Side-chain replacements in a nanobody against a Rhodospirillales stress responsive protein

The target, a stress responsive protein from Rhodospirillales, or possibly one domain of it: MSVFYHVVMMKYRDGADAAFHEKVQEYCQAIQEACAGVLSYDYATNKATRSQGFDYAILARFESEDHHDAYQIDPNHVAMKTFMATQIEKMVVLDCTAS

The starting nanobody: DVQLVESGGGLVQPGGSLRLSCAASESGFSKALRAWYRQGPGEQRELVAVIDPLLTTNYADSVKGRFTISRDNAKNMVYLLMSNLRPEDTAVYYCNRFFGEPWGQGTQVTVSS

Co-folded model of the target and the binder:
């Protein structure tokens, strides 16, 4: 079985304060608890200097692509995207299976 | 194939109201986050409002309390009710899915006395 990786890198607007990040972490925990097949779902800061301003990331691993597809419509994930939407200036997504 | 047609813009005085409409012809409309963006003169396009499939909304701080986004999934329509308009709201307004492409032509909103 190949792990499905879902990596989202974000650059936030200036309004993303400590309370905002705390709420994002709460959503990440809810997703880990509610979504089937989530192996890990981490909210992290980017330590690289070659970041192009993408200072935050969600690092997720799923048991399969099908589990990632189900996650896309999970109410906790949808709520997180709606909450974050007005603070995201840029984002880039990597979805892949690693062998 | 994606087509986005924005309408309802115009010239309005400060304090006035406008209702923007967006007709979207794309599959999966009802499952996507839908959004309104705007782009002022010499500015980058910015998200001003978003509505999810469960009708939960969020707004940029600059428009919160004055703008209301809504959607009609049966008609593939998104609306933006803009109240108490200010000169700073002058922009071309665009609809799309969250971080979607391509873009429509937009609808011009001009707030001037």
């Amino acid at each position: 079985m190949s792990v499905f990786y879902h990596v989202v890198m974000m650059k936030y607007r200036d309004g993303a304060d400590a309370a905002f990040h705390e709420k994002v972490q709460e959503y990440c925990q809810a997703i880990q608890e509610a979504c089937a097949g989530v192996l890990s779902y981490d909210y992290a800061t980017n330590k690289a200097t070659r970041s192009q301003g993408f200072d935050y990331a969600i690092l997720a691993r799923f048991e399969s692509e099908d589990h990632h597809d189900a996650y896309q419509i999970d109410p906790n994930h949808v709520a997180m995207k709606t909450f974050m939407a007005t603070q995201i200036e840029k984002m880039v997504v990597l979805d892949c299976t690693a062998s | 194939d994606v087509q986005l047609v924005e309408s309802g813009g115009g010239l309005v005085q400060p304090g006035g109201s406008l209702r923007l409409s967006c007709a979207a012809s794309e599959s999966g409309f009802s499952k996507a986050l839908r959004a309104w963006y705007r782009q002022g003169p010499g500015e980058q396009r910015e998200l001003v409002a978003v509505i999810d499939p469960l009708l939960t909304t969020n707004y940029a701080d600059s428009v919160k309390g004055r703008f209301t986004i809504s959607r009609d999934n049966a008609k593939n329509m998104v609306y933006l009710l803009m109240s108490n308009l200010r000169p700073e709201d002058t922009a071309v307004y665009y609809c799309n899915r969250f971080f979607g492409e391509p873009w429509g032509q937009g609808t011009q909103v001009t707030v001037s006395s």

The site centers on the target's helical residues Val78, Lys81, Thr82, Phe83, Ala85 and Thr86, and extends over Ile88 in a loop to Lys90 and Met91. Numbering is sequential along each chain and follows no antibody scheme. All structures and binding effects here are computed, and none is measured. Each round makes replacements in the nanobody and is compared with the best design so far.

The first round is p.Asn58Gly + p.Phe99Met. Asn58, in CDR2, hydrogen-bonds to the backbone of target Thr82 and Phe83 and rests against Thr82 and Thr86. Phe99, in CDR3, lies on target Ile88, Lys90 and Met91. Predicted binding is greatly reduced, and no reliable complex emerges. Losing either the polar anchor or the ring could be responsible.

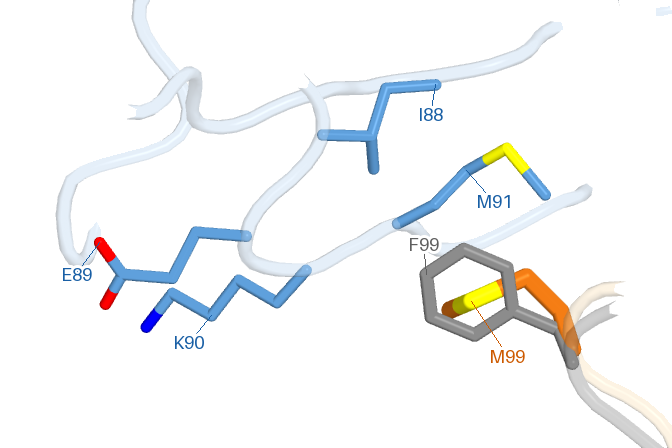
p.Phe99Met near target Ile88, Lys90 and Met91, with the old side chain gray, the new one orange and target residues blue. The close-ups each come from a single predicted structure, whose polar contacts are dashed; some don't hold up in repeat predictions, and the text doesn't count them.

Next comes p.Asp52Gly + p.Asn58Glu, again changing the Asn58 anchor. Asp52, in CDR2, touches target Val78 and hydrogen-bonds to Thr82. The variant comes out far behind in the prediction, with its placement uncertain. Glycine has no side chain to bond with, and glutamate cannot donate hydrogen bonds as asparagine does.

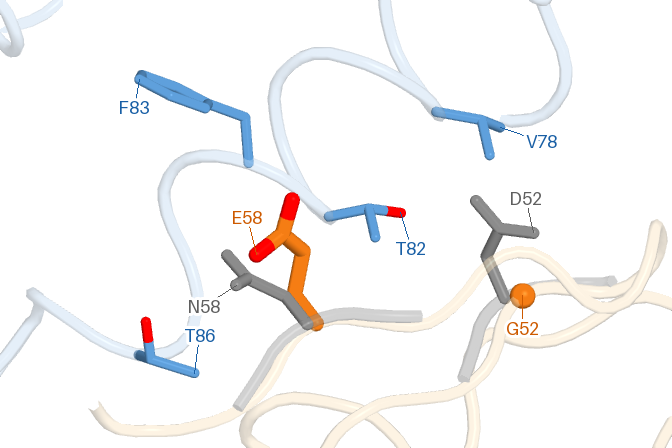
p.Asp52Gly + p.Asn58Glu beside target Val78, Thr82, Phe83 and Thr86.

In p.Arg34Met + p.Asp52Asn, Arg34 of CDR1 has no lasting target contact, while Asp52 meets target Val78 and Thr82. Predicted binding is improved, and both replacements are kept. Asn52 preserves those contacts, and Met34 makes no stable ones. Nanobody Phe98 gains target Lys81, while Asn58 packs less against Thr82. A neutral amide may suit the hydrophobic Val78 better than a charge does, but neither replacement is tested alone.

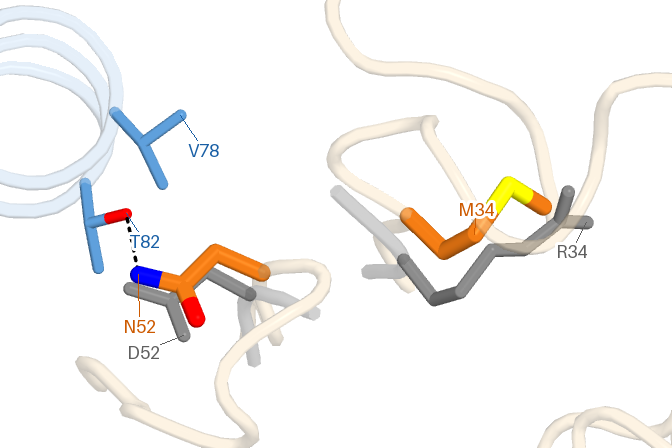
p.Arg34Met + p.Asp52Asn with target Val78 and Thr82.

With p.Asn52Tyr + p.Phe99Arg, the changes fall on the hydrogen-bond partner of target Thr82 and the ring over Ile88, Lys90 and Met91. The pair is expected to hurt badly, and no dependable pose is found. Tyrosine may be too bulky, and arginine brings charge to a largely hydrophobic patch.

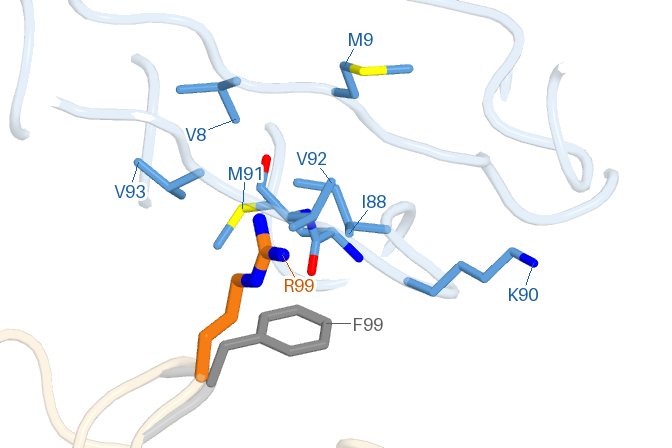
p.Phe99Arg laid onto the earlier design's pose, near target Ile88, Lys90 and Met91.

Round five, p.Leu33Phe, changes a CDR1 leucine that leans on target Lys81. This variant is predicted to bind more tightly and becomes the best design so far. Phe33 covers target Val78 and Thr82 as well as Lys81, so the broader ring probably fills space along the helix. Framework Glu46 also gains packing and a salt bridge with target Arg13. Asn58 settles back against Thr82, and Phe99 leaves Lys90.

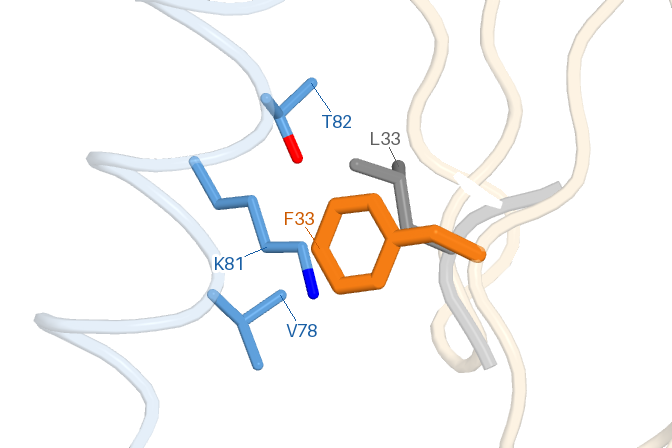
p.Leu33Phe against target Val78, Lys81 and Thr82.

The pair p.Leu54Asp + p.Thr57Ile alters CDR2 residues that only graze target Val78 and Thr82, respectively. It falls far behind in the prediction and yields no trustworthy pose. Such light contacts do not explain the loss, though the loop's shape may be disturbed.

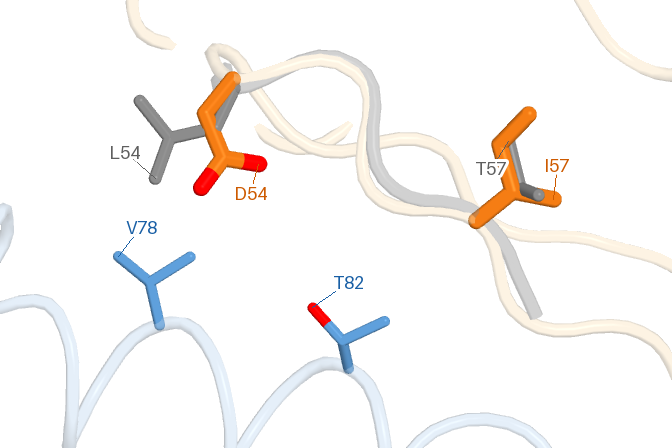
p.Leu54Asp + p.Thr57Ile laid onto the earlier design's pose, near target Val78 and Thr82.

Both CDR3 rings change in p.Phe98Glu + p.Phe99Leu. Phe98 covers target Lys81, Ala85, Ile88 and Met91, and Phe99 shares Ile88 and Met91. Predicted binding is sharply reduced. Glu98 forms a salt bridge with Lys81 and Leu99 also touches that lysine, but neither holds Ile88 or Met91. The new charge pair apparently cannot repay the lost hydrophobic contact.

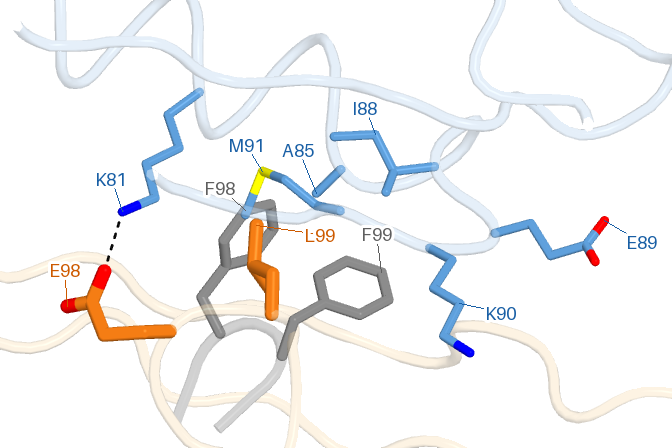
p.Phe98Glu + p.Phe99Leu with target Lys81, Ala85, Ile88 and Met91.

Round eight is p.Leu54Met + p.Phe98Ala, involving the light touch on target Val78 and the ring spanning Lys81 to Met91. The variant is predicted to bind much more weakly. Met54 still only brushes Val78, and Ala98 has no lasting contact, although Phe99 picks up Ala85. The missing ring is the likelier cause.

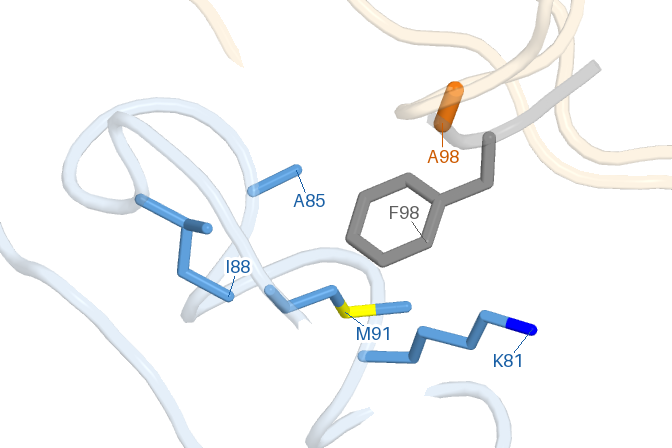
p.Phe98Ala near target Lys81, Ala85, Ile88 and Met91.

On its own, p.Phe98Trp enlarges the ring that sits on target Lys81, Ala85, Ile88 and Met91. It is expected to hurt. Trp98 keeps these partners and Phe99 regains Lys90, but framework Glu46 loses target Arg13 and Leu47 loses a contact with Ala85. The extra bulk may nudge the framework away.

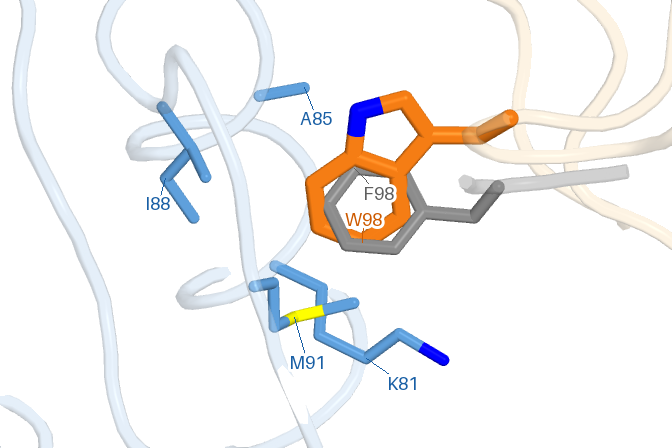
p.Phe98Trp against target Lys81, Ala85, Ile88 and Met91.

Next, p.Pro53Ile replaces a CDR2 proline that makes no stable contact with the target. The design comes out behind in the prediction. Ile53 reaches target Ile73 and Val78, while Glu46 loses its packing on Arg13. The added hydrophobic contact is evidently not enough here, perhaps because proline helps shape the loop.

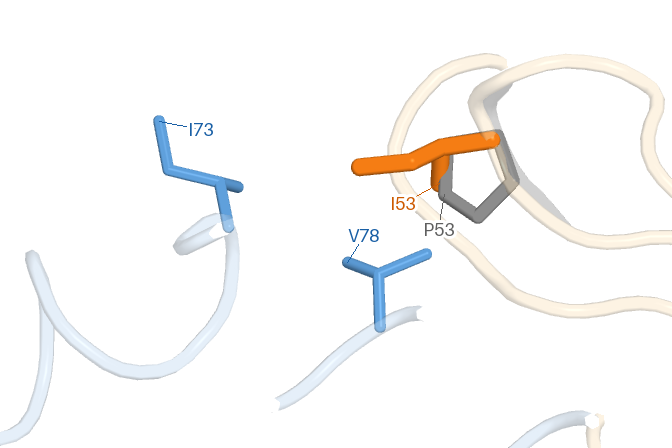
p.Pro53Ile beside target Ile73 and Val78.

In p.Tyr59Phe + p.Phe98Tyr, one hydroxyl is removed from a CDR2 residue skimming target Thr86, and another is added to the ring over Lys81, Ala85, Ile88 and Met91. Predicted binding is reduced. Phe59 stays peripheral, Tyr98 retains only Lys81 and Ala85, and framework packing on Arg13 and Ala85 is lost. The hydroxyl at 98 may fit poorly near Ile88 and Met91.

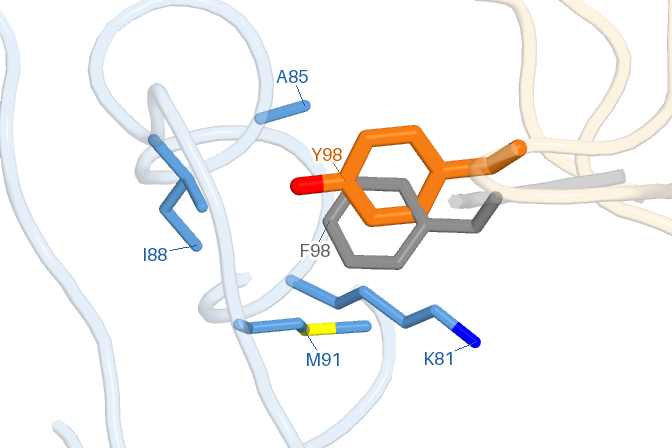
p.Phe98Tyr with target Lys81, Ala85, Ile88 and Met91.

The replacement p.Lys31Leu affects a CDR1 residue without a steady target partner. This variant is predicted to bind more weakly. Leu31 finds no partner either, and Leu47 slips off target Ala85. Direct contacts offer no explanation.

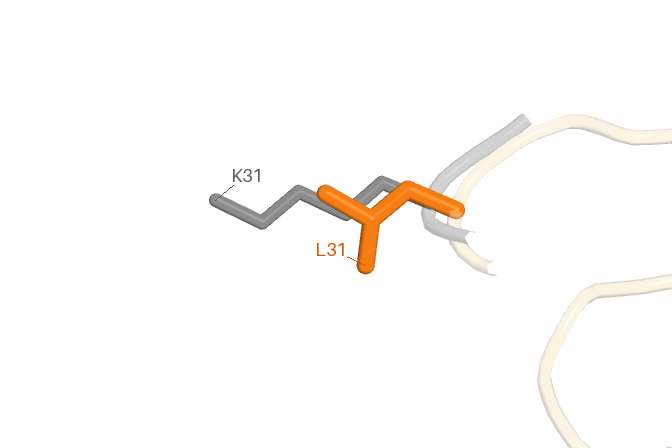
p.Lys31Leu, with no target residue close enough to be drawn.

Round thirteen, p.Phe33Tyr + p.Asn52Phe, changes the ring on target Val78, Lys81 and Thr82 along with the amide that touches Val78 and bonds to Thr82. The pair is expected to hurt severely, and the complex cannot be placed reliably. Phe52 cannot form that hydrogen bond, and both larger side chains may crowd the helix.

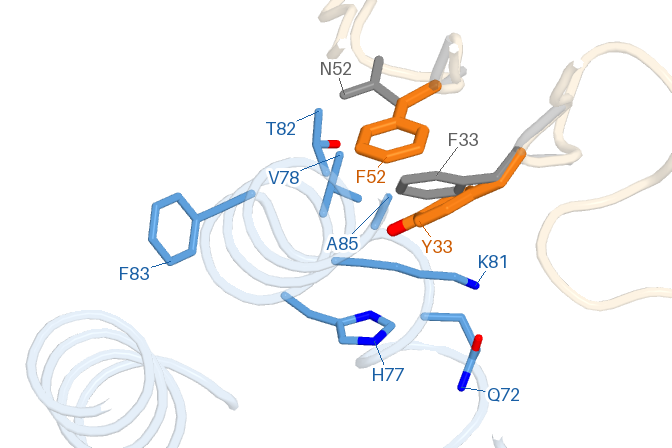
p.Phe33Tyr + p.Asn52Phe laid onto the earlier design's pose, near target Val78, Lys81 and Thr82.

With p.Phe98Gln, an amide takes the place of the ring on target Lys81, Ala85, Ile88 and Met91. Predicted binding drops steeply. Gln98 merely grazes Ala85, the nanobody shifts, and the framework loses its contacts with Arg13 and Ala85. Position 98 seems to need a ring, with phenylalanine fitting best.

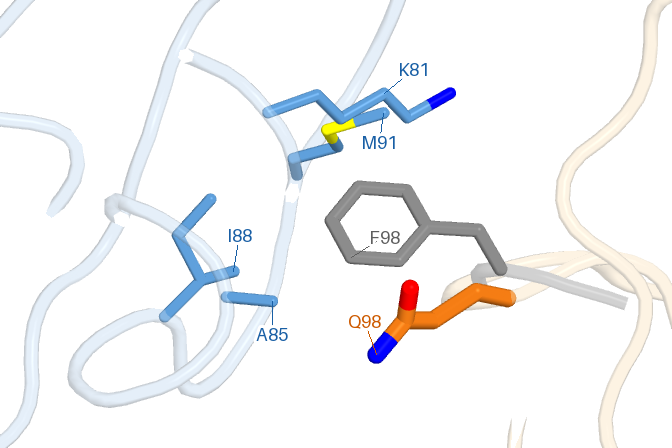
p.Phe98Gln near target Lys81, Ala85, Ile88 and Met91.

Then p.Phe99Thr changes the neighboring ring, which rests on target Ile88 and Met91. It comes out far behind in the prediction, without a credible pose. This single replacement suggests that Phe99 matters in its own right, since threonine is probably too small and polar to cover the patch.

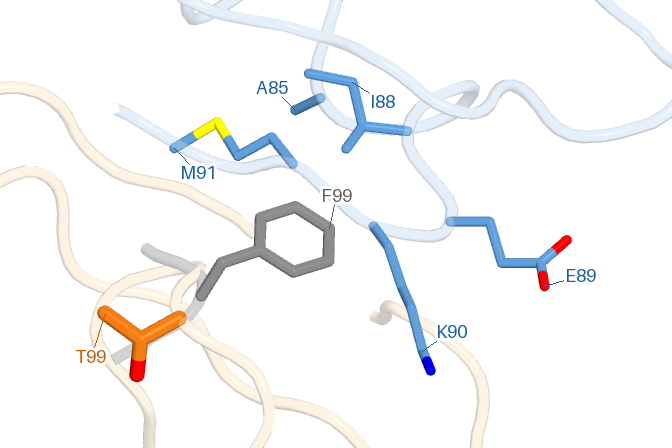
p.Phe99Thr near target Ile88 and Met91.

The combination p.Ala32Lys + p.Pro53Ile changes a CDR1 and a CDR2 residue, neither in steady contact with the target. It comes out ahead in the prediction, and both replacements are carried forward. Ile53 again meets target Ile73 and Val78, and this time Glu46 keeps its packing on Arg13. Asn58 gives up packing on Thr82 and its bond to the Phe83 backbone. Since Ile53 alone fell behind, Lys32 makes the difference in this setting. It has no stable target contact, so its effect is presumably indirect.

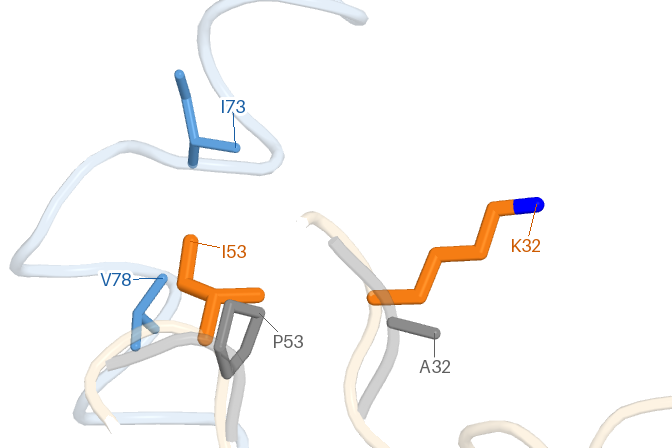
p.Ala32Lys + p.Pro53Ile with target Ile73 and Val78.

In p.Lys31Leu + p.Leu54Phe, neither original residue now holds a lasting target contact. Predicted binding is greatly reduced. The new side chains find no steady partners, the pose moves, and packing is lost between Glu46 and target Arg13, Leu47 and Ala85, and Phe98 and Ile88. Leu31 was already unfavorable alone, but the contacts do not show what triggers the shift.

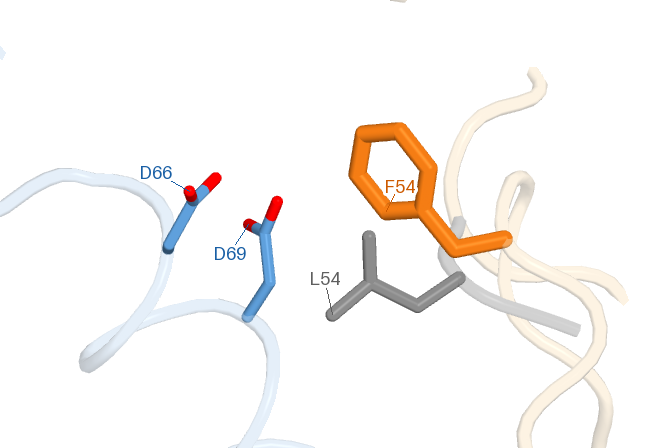
p.Leu54Phe with the old binder laid onto the new pose, near target Asp66 and Asp69.

The best design overall carries p.Ala32Lys + p.Leu33Phe + p.Arg34Met + p.Asp52Asn + p.Pro53Ile. It comes out far ahead of the start in the prediction, with a confidently modelled interface.

Its sequence: DVQLVESGGGLVQPGGSLRLSCAASESGFSKKFMAWYRQGPGEQRELVAVINILLTTNYADSVKGRFTISRDNAKNMVYLLMSNLRPEDTAVYYCNRFFGEPWGQGTQVTVSS

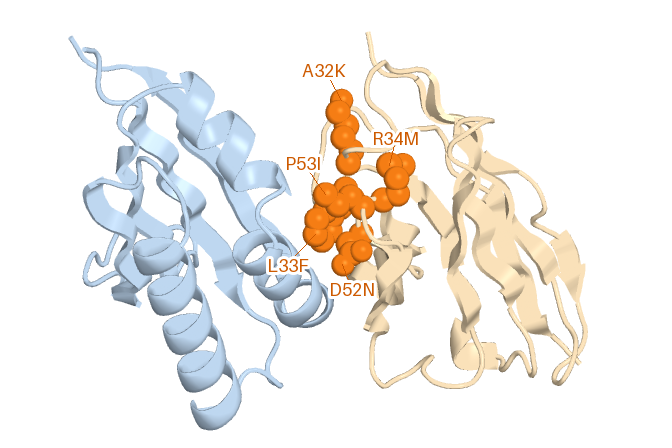
The whole final complex, with the target pale blue, the nanobody pale orange and side chains that differ from the start as orange spheres.

Against this target, the predictions favor hydrophobic cover backed by well-placed polar contacts. Nanobody Phe98 and Phe99 cover target Ile88 and Met91, with Phe98 extending to Lys81 and Ala85, and Phe33 lies along Val78, Lys81 and Thr82. Compact amides at 52 and 58 hydrogen-bond to Thr82. Ile53 adds Ile73 and Val78, but is favored only together with Lys32. Around this core, nanobody Val50 touches target Ala85, Leu47 meets Ala85 and Thr86, Gln44 rests on Glu89, and Glu46 pairs with Arg13. These positions were never varied, so their preferences are untested.

The predictions argue against small, polar or oversized side chains at 98, threonine at 99 and leucine at 31. With less certainty, because the changes came in pairs, they also disfavor glycine or rings at 52, removing Asn58, and replacing Leu54.